# Nanobody design against ZapA

A phenylalanine on a helix of the target is the landmark of this site, with tyrosines, aliphatic side chains and several acidic residues nearby. The target is cell division protein ZapA from Nitrososphaerota, possibly a single domain of it, and the binder is a nanobody (VHH). All structures and effects on binding here are computational judgments about a modelled interface, not measurements.

Target sequence: MVTQSITVNGRNYTIILSEQTTMLVTRLRRLYNASYGDVESFDEISGAISSTINELRKHSINPEPREDDLDGVIQALLKLFEKKDANKS

Starting nanobody: QVQLQESGGGLVQAGGSLRLSCVASGRAVSDLWNVWFRQAPGKERKFVAAIFASLIFYAESVKGRFTISRDNAKNTVHLQMNSLKPEDTAVYYCHSVNLVPNVHYWGKGTQVTVSS

Co-folded model of the target and the binder:
Amino acid sequence: MVTQSITVNGRNYTIILSEQTTMLVTRLRRLYNASYGDVESFDEISGAISSTINELRKHSINPEPREDDLDGVIQALLKLFEKKDANKS
Amino acid sequence: QVQLQESGGGLVQAGGSLRLSCVASGRAVSDLWNVWFRQAPGKERKFVAAIFASLIFYAESVKGRFTISRDNAKNTVHLQMNSLKPEDTAVYYCHSVNLVPNVHYWGKGTQVTVSS
């Protein structure tokens, strides 16, 4: 099991670098890049983002992030997966 | 319960600037996705800008002219609007979203009028 530690607001979190985590972060990034035009499309996108974050909270981050750390943890996840990780074994 | 109150709207000449504020109560703005929408007469509400964590998004029509920001100490979200054009005339609505659970909050709006 491959993991990586991050620190948010002085608290440590362990990120599980699984295929599921990669898929969820990729989906999250695509949802964040979606076009926002009107209220209806924004509501649909925010709902999908909410669902994706819930999956990440439950399956990819230990311990579950505090509510006030969620923002920083999501930022760290997005940064971690910006790099192409094809060279890692 | 979250309540949102916008302020800072008014009448301004084209090329001018305004700074909108949205004061939140009930929840910290740092825990919410904070969004500005605007509604021109006879049109649907349209996305203007959003801030969530360090992520900031702008509608193409306002990029480079508008800046969204957060002041956590005052529990306030701002929209700095520069180089205003008559087509920016609209009611501007503050919108906040708690993503988990997904709950949405709206302000009552503040009028911005840009004269030529």
């Amino acid at each position: 099991m491959v993991t990586q530690s991050i620190t948010v607001n002085g608290r440590n979190y362990t990120i599980i670098l699984s295929e599921q985590t990669t898929m969820l972060v990729t989906r999250l990034r695509r949802l964040y890049n979606a076009s926002y035009g009107d209220v209806e499309s924004f509501d649909e996108i925010s709902g999908a983002i909410s669902s994706t974050i819930n999956e990440l909270r439950k399956h990819s981050i230990n311990p579950e992030p505090r509510e006030d750390d969620l923002d920083g943890v999501i930022q760290a996840l997005l940064k971690l997966f910006e790099k192409k990780d094809a060279n890692k074994s | 319960q979250v309540q949102l109150q916008e302020s800072g709207g008014g009448l301004v000449q084209a090329g001018g600037s305004l700074r909108l504020s949205c004061v939140a109560s009930g929840r910290a703005v740092s825990d919410l996705w904070n969004v500005w929408f605007r509604q021109a007469p006879g049109k649907e509400r349209k996305f203007v800008a959003a801030i969530f964590a360090s992520l900031i998004f702008y509608a193409e029509s306002v990029k480079g002219r508008f800046t969204i920001s957060r002041d956590n100490a005052k529990n306030t979200v701002h929209l700095q609007m520069n180089s205003l054009k008559p087509e920016d005339t609209a009611v501007y609505y503050c919108h906040s979203v708690n993503l988990v659970p997904n709950v949405h909050y709206w302000g009552k709006g503040t009028q911005v009028t840009v004269s030529s």

Numbering runs sequentially along each chain and follows no antibody scheme. Each mutant is made from, and compared with, the best design so far, called the working design.

## 1. Mutant P101G

P101G, applied to the starting nanobody, yields a looser predicted binder. Pro101 in CDR3 has no lasting contact with ZapA, yet the glycine mutant cannot be placed reliably on the target. Proline may hold the loop in a useful shape that flexible glycine lets go.

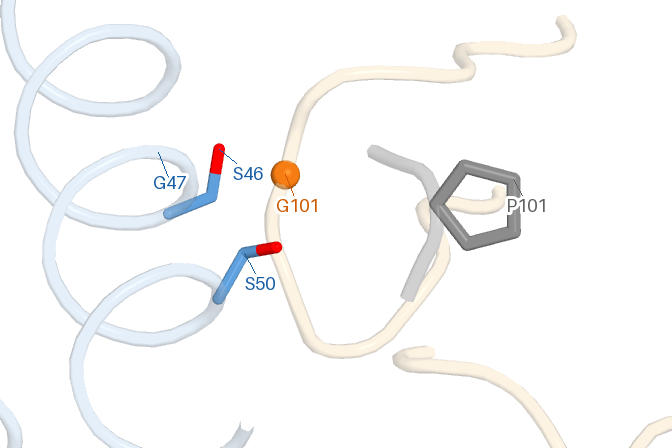
P101G laid onto the earlier pose, with the old side chain gray, the new residue orange and target Ser46, Gly47 and Ser50 blue. Throughout, dashed lines are the polar contacts of just the one model drawn; the text goes by what most predictions agree on, which may be fewer bonds.

## 2. Mutant V35M

V35M destabilizes the modelled complex. Val35 in CDR1 rests against target Phe42, and with methionine no dependable binding mode emerges. The longer side chain probably fits less well beside the ring.

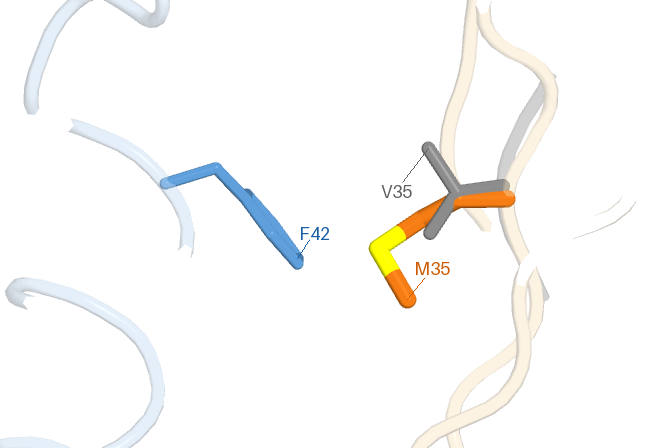
V35M beside target Phe42.

## 3. Mutant N98D

If N98D is introduced, binding is expected to stay about the same. Neither side chain at this CDR3 position engages ZapA consistently, although binder Phe57 loses contact with target Tyr36. The working design keeps Asn98.

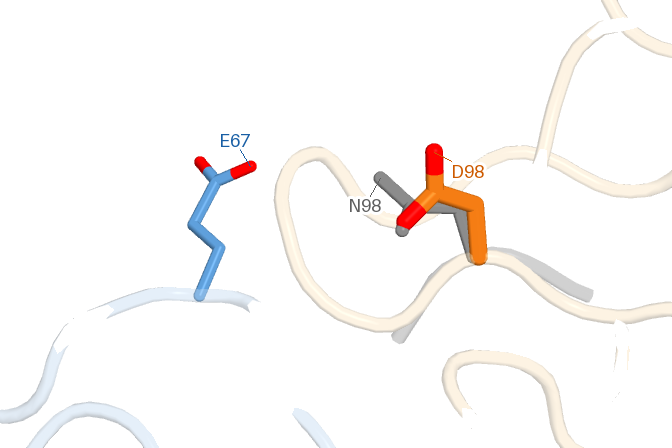
N98D with target Glu67.

## 4. Mutant F57L

The predicted interaction between ZapA and the F57L mutant is unaffected. Leucine lies against target Tyr32 and Tyr36 as phenylalanine does, suggesting that this CDR2 contact does not need an aromatic ring. The substitution is not kept.

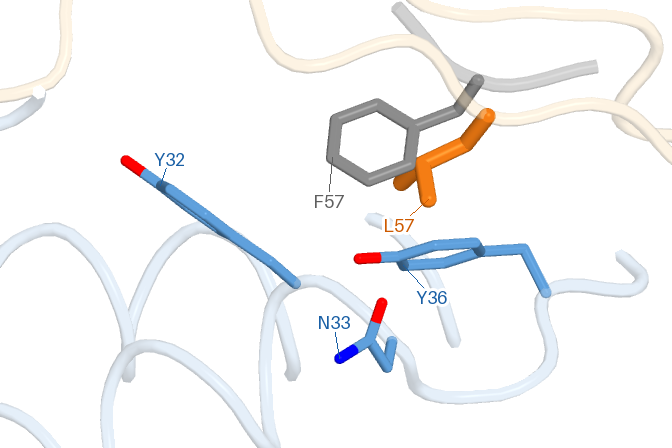
F57L with target Tyr32, Asn33 and Tyr36.

## 5. Mutant S54E

By computation, S54E appears neutral. In CDR2, Ser54 touches and hydrogen-bonds to target Gln75, whereas glutamate forms a salt bridge with target Lys79. One polar contact seems to replace another of similar worth, and serine stays.

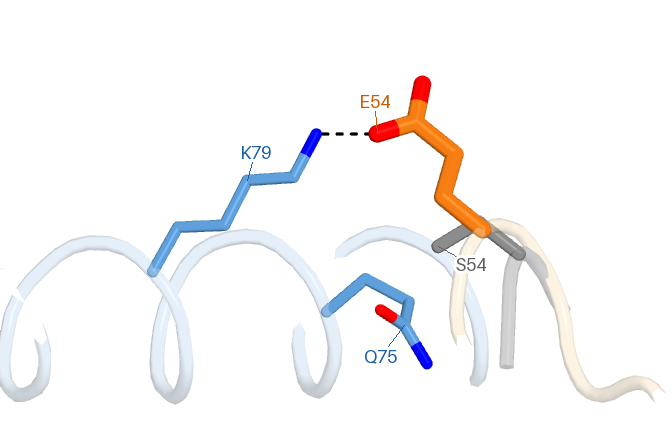
S54E with target Gln75 and Lys79.

## 6. Mutant F52V/L55N/V97D

F52V/L55N/V97D compromises predicted affinity and leaves the nanobody's placement uncertain. Beforehand, binder Leu55 sits against target Tyr32 and Leu78, binder Phe52 grazes target Tyr32 and Asp71, and Val97 in CDR3 grazes target Phe42 and Ser46. Smaller or more polar side chains may suit these largely hydrophobic surroundings poorly, but no single substitution can be blamed.

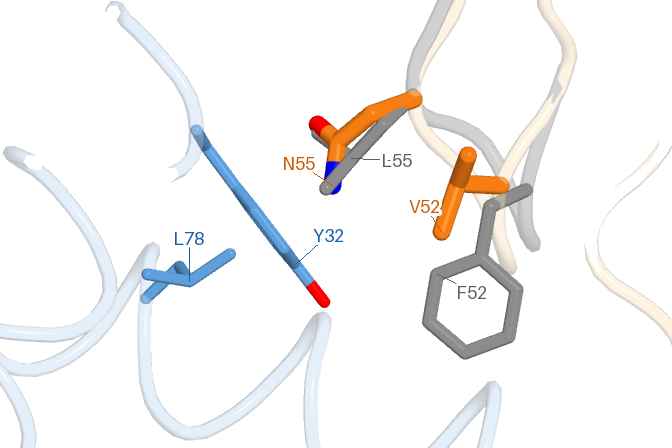
L55N and F52V laid onto the earlier pose, with target Tyr32 and Leu78.

## 7. Mutant S54D/L55G/N102D

S54D/L55G/N102D yields a looser binder in the prediction, with no trustworthy bound arrangement. It replaces the serine bonded to target Gln75, removes the leucine side chain covering target Tyr32 and Leu78, and puts a charge where Asn102 in CDR3 skims target Ser46 and Gly47. Lost packing and added negative charge are both plausible causes.

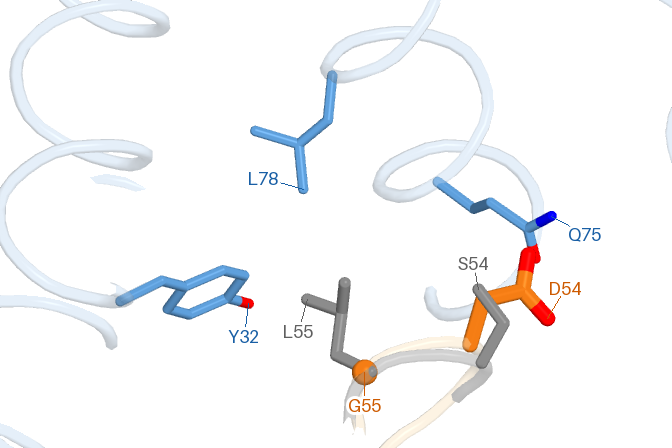
S54D and L55G laid onto the earlier pose, with target Tyr32, Gln75 and Leu78.

## 8. Mutant F57N

F57N greatly stabilizes the modelled complex and enters the working design. Where phenylalanine leans on target Tyr32 and Tyr36, asparagine hydrogen-bonds to the backbone of target Tyr32 and Ala34 and rests against target Asn33. A helix gives way to a loop here, which probably leaves backbone groups free for a small amide to pair with.

Elsewhere, binder Phe52, Ala53 and Leu99 gain contact with target Ile74, Gln75 and Ile53 respectively, while binder His104 loses its hydrogen bond to target Asp43.

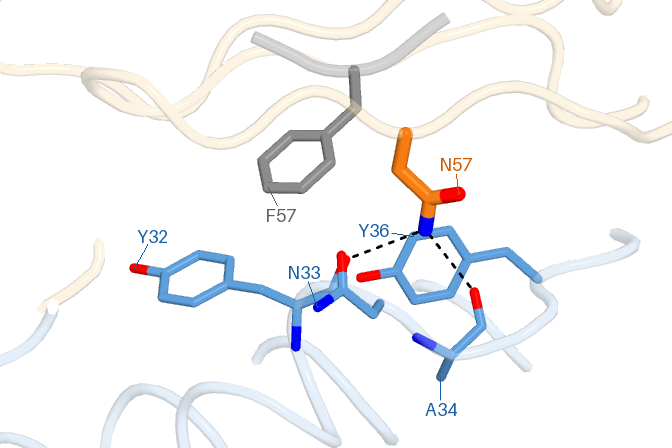
F57N with target Tyr32, Asn33, Ala34 and Tyr36.

## 9. Mutant W33M/L55T/V100T

With W33M/L55T/V100T introduced, binding is expected to weaken. Trp33 in CDR1 spans target Tyr32, Tyr36, Phe42, Ser46 and Ile49, of which methionine reaches only Tyr36 and Phe42. Binder Thr55 keeps target Tyr32 but loses Leu78. In CDR3, Val100 nestles against target Ile53, Asn54 and Leu70, which threonine merely brushes.

Binder Asn102 also loses hydrogen bonds to target Ser50 and the Ser46 backbone. Packing thins at every substituted position, so the cost may be shared.

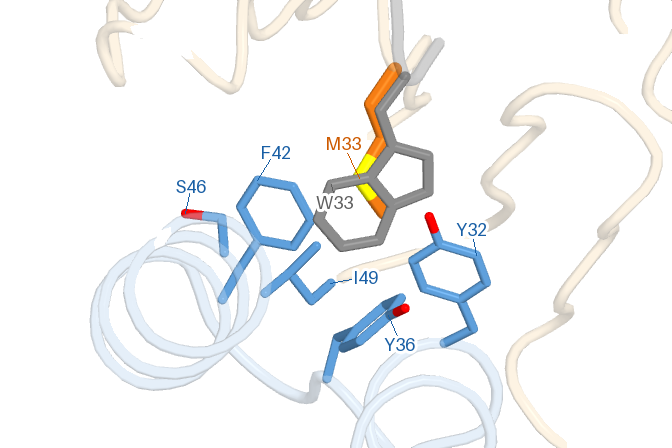
W33M with target Tyr32, Tyr36, Phe42, Ser46 and Ile49.

## 10. Mutant L55V/N57D/V100R

The computed interaction with the L55V/N57D/V100R mutant suffers badly, and no convincing complex forms. On the binder, valine has less reach than Leu55, aspartate cannot donate hydrogen bonds as the Asn57 amide can, and arginine puts a long, charged side chain where Val100 meets target Ile53 and Leu70. Any of these could contribute.

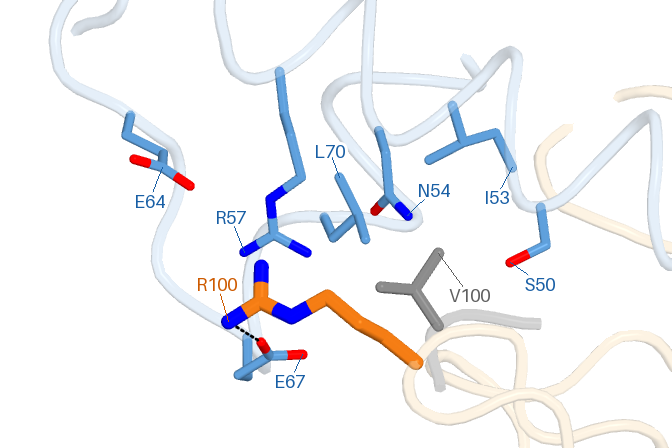
V100R with target Ser50, Ile53, Asn54, Arg57, Glu64, Glu67 and Leu70.

## 11. Mutant N57I

In the model, N57I appears to compromise binding. Isoleucine touches target Tyr36 but gives up the hydrogen bonds to the backbone of target Tyr32 and Ala34, and binder Phe52, Val100 and Asn102 lose contacts too. As with phenylalanine and leucine, hydrophobic contact here seems worth less than the amide's bonds.

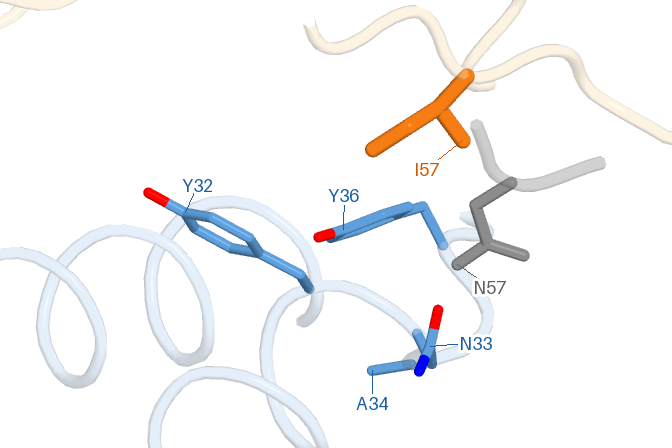
N57I with target Tyr32, Asn33, Ala34 and Tyr36.

## 12. Mutant N102Q

N102Q leaves predicted affinity about where it is. Glutamine reproduces asparagine's hydrogen bonds to target Ser46, its backbone and Ser50, so either amide seems to serve, although binder His104 loses contacts with target Asp43 and Ser46. The working design keeps Asn102.

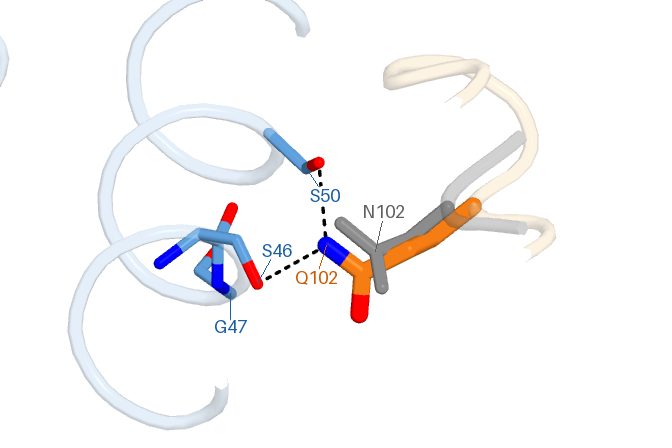
N102Q with target Ser46, Gly47 and Ser50.

## 13. Mutant F52Y/I56Y/N57G

F52Y/I56Y/N57G, applied to CDR2, yields a tighter predicted binder and becomes the working design. Binder Phe52 contacts target Tyr32 and Ile74, whereas tyrosine lies against target Tyr32, Gln75 and Leu78 and hydrogen-bonds to Asp71. Binder position 56 only grazes target Asn33 before and after, and Gly57 gives up asparagine's bonds to the target backbone.

New hydrogen bonds also join the binder's Ser30 backbone to target Gln75, and its Ser54 to target Glu82. This mutant alone cannot apportion the gain.

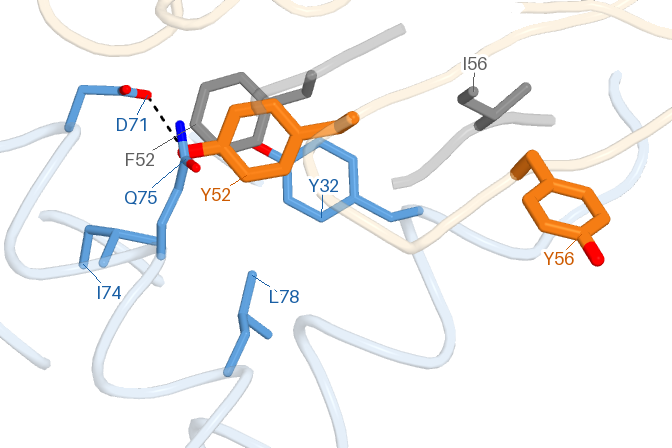
F52Y and I56Y with target Tyr32, Asp71, Ile74, Gln75 and Leu78.

## 14. Mutant G57N

G57N stabilizes the modelled complex and is carried forward. Glycine has no persistent contact, while asparagine again bonds to the backbone of target Tyr32 and Ala34 and touches Asn33. The preceding mutant therefore seems to gain despite its glycine.

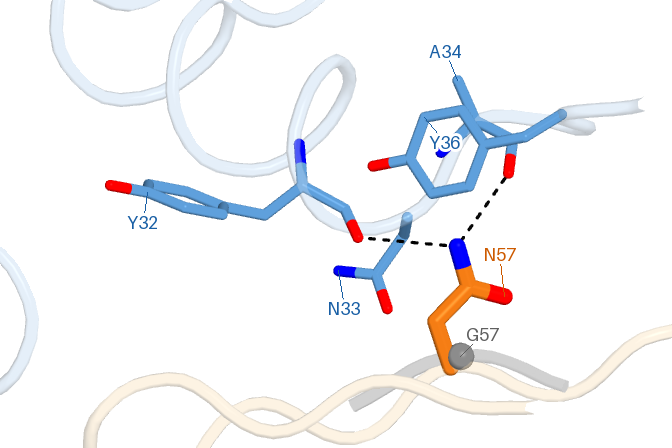
G57N with target Tyr32, Asn33, Ala34 and Tyr36.

## 15. Mutant Y52F

If Y52F is introduced, binding is predicted to weaken. The ring still meets target Tyr32, Gln75 and Leu78 and adds Ile74, but the hydrogen bond to target Asp71 is gone. New contacts elsewhere, including a salt bridge from binder Arg27 to that aspartate, do not compensate. Only the hydroxyl is removed, so its bond is the likely source of tyrosine's advantage.

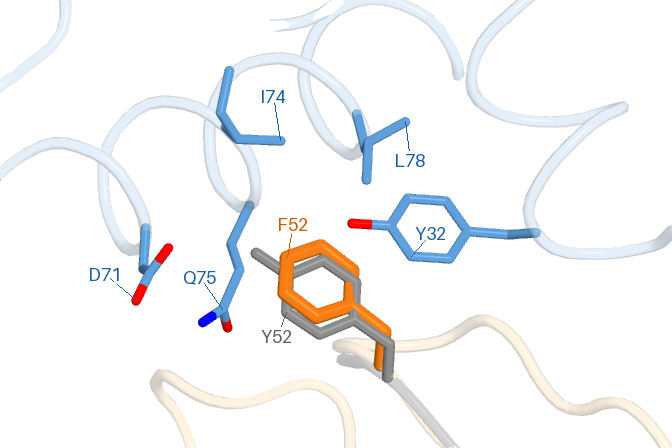
Y52F with target Tyr32, Asp71, Ile74, Gln75 and Leu78.

## 16. Mutant D31E/S54Y/L99P

The predicted interaction with the D31E/S54Y/L99P mutant suffers greatly. Asp31 in CDR1 sits near the like charge of target Asp71, which glutamate only skims. Binder Tyr54 rests on target Glu82 without serine's hydrogen bond. In CDR3, Pro99 keeps leucine's backbone bond to target Ser50 and its contact with Ile53, but no longer covers target Ser46 and Ile49. The lost bond and lost packing may both matter.

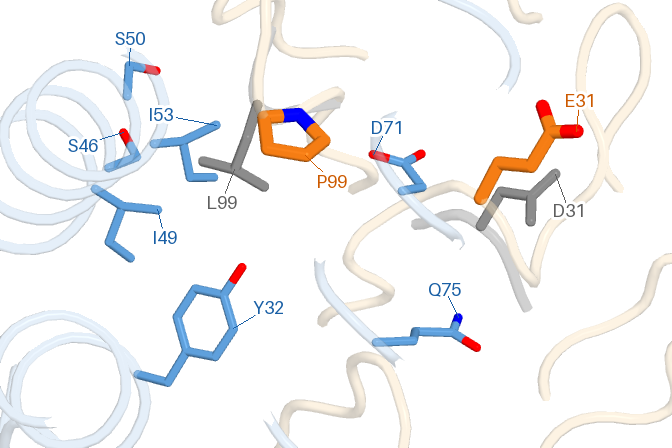
L99P and D31E with target Tyr32, Ser46, Ile49, Ser50, Ile53, Asp71 and Gln75.

## 17. Mutant D31V/A53P/H95Y

By computation, D31V/A53P/H95Y appears to compromise binding severely. Binder Val31 removes the like-charge pairing with target Asp71 and touches Glu67, and binder position 53 moves from target Gln75 to Asp71. In CDR3, Tyr95 keeps histidine's contact with target Phe42 and adds a hydrogen bond to Asp43.

However, the nanobody shifts, so its Trp33 leaves target Tyr32 and Tyr36 and its Ser30 loses the bond to target Gln75. These losses probably outweigh the local gains.

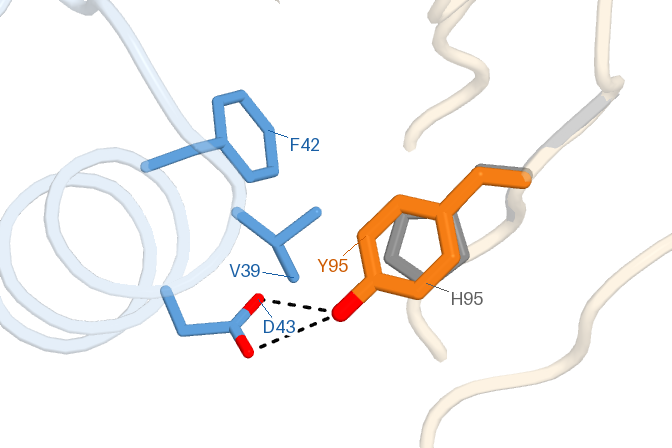
H95Y with target Val39, Phe42 and Asp43, the old binder laid onto the new pose.

## 18. Mutant V35M

V35M, now made in the working design with Tyr52, Tyr56 and Asn57, compromises predicted affinity. Methionine touches target Phe42 as valine does, and binder Leu99 gains contact with target Tyr32, so the contacts do not explain the loss. A preference for a compact side chain would fit both V35M results.

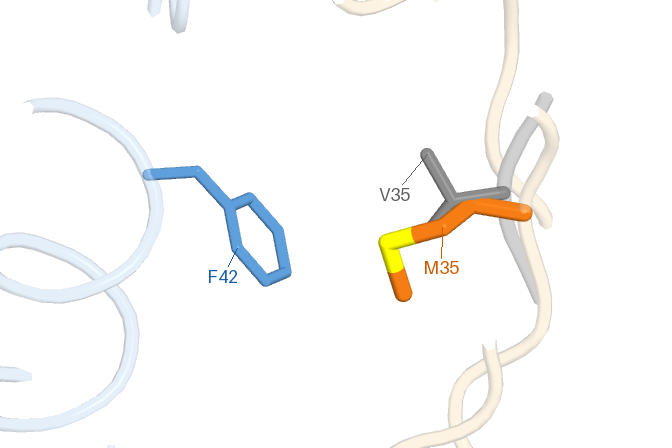
V35M beside target Phe42.

## The final design

The best design is mutant 14, which differs from the start by F52Y/I56Y/F57N, all in CDR2. It is predicted to bind far better than the starting nanobody, and its interface is modelled with confidence.

Final sequence: QVQLQESGGGLVQAGGSLRLSCVASGRAVSDLWNVWFRQAPGKERKFVAAIYASLYNYAESVKGRFTISRDNAKNTVHLQMNSLKPEDTAVYYCHSVNLVPNVHYWGKGTQVTVSS

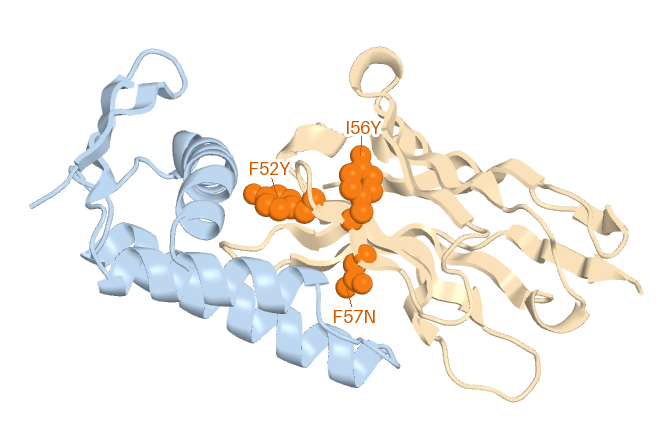
The whole final complex, with ZapA pale blue, the nanobody pale orange and the side chains that differ from the start as orange spheres.

## What ZapA wants from a binder

The predictions favor hydrophobic cover over the target's aromatic patch. Binder Trp33, Val35, Phe37, His95, Val97 and His104 surround target Phe42, while framework Phe47 meets target Tyr36 and framework Trp106 meets target Val39. Binder Leu55 covers target Tyr32 and Leu78, and binder Leu99 and Val100 extend the cover to target Ile49, Ile53 and Leu70. Support for keeping the large Trp33 ring and the aliphatic Leu55, Leu99 and Val100 comes only from combined substitutions.

The clearest predicted gains come from well-placed polar groups: asparagine at binder position 57, bonding to the backbone of target Tyr32 and Ala34, and tyrosine at position 52, bonding to target Asp71. Either amide at binder position 102 serves target Ser46 and Ser50. Binder Tyr56 makes little contact and is never tested alone, so its value is uncertain.

On the binder, the predictions disfavor methionine at 35, glycine at 101, loss of the hydroxyl at 52, and glycine or a hydrophobic side chain at 57. They also disfavor combinations that thin the hydrophobic cover or draw Trp33 away from the target's tyrosines.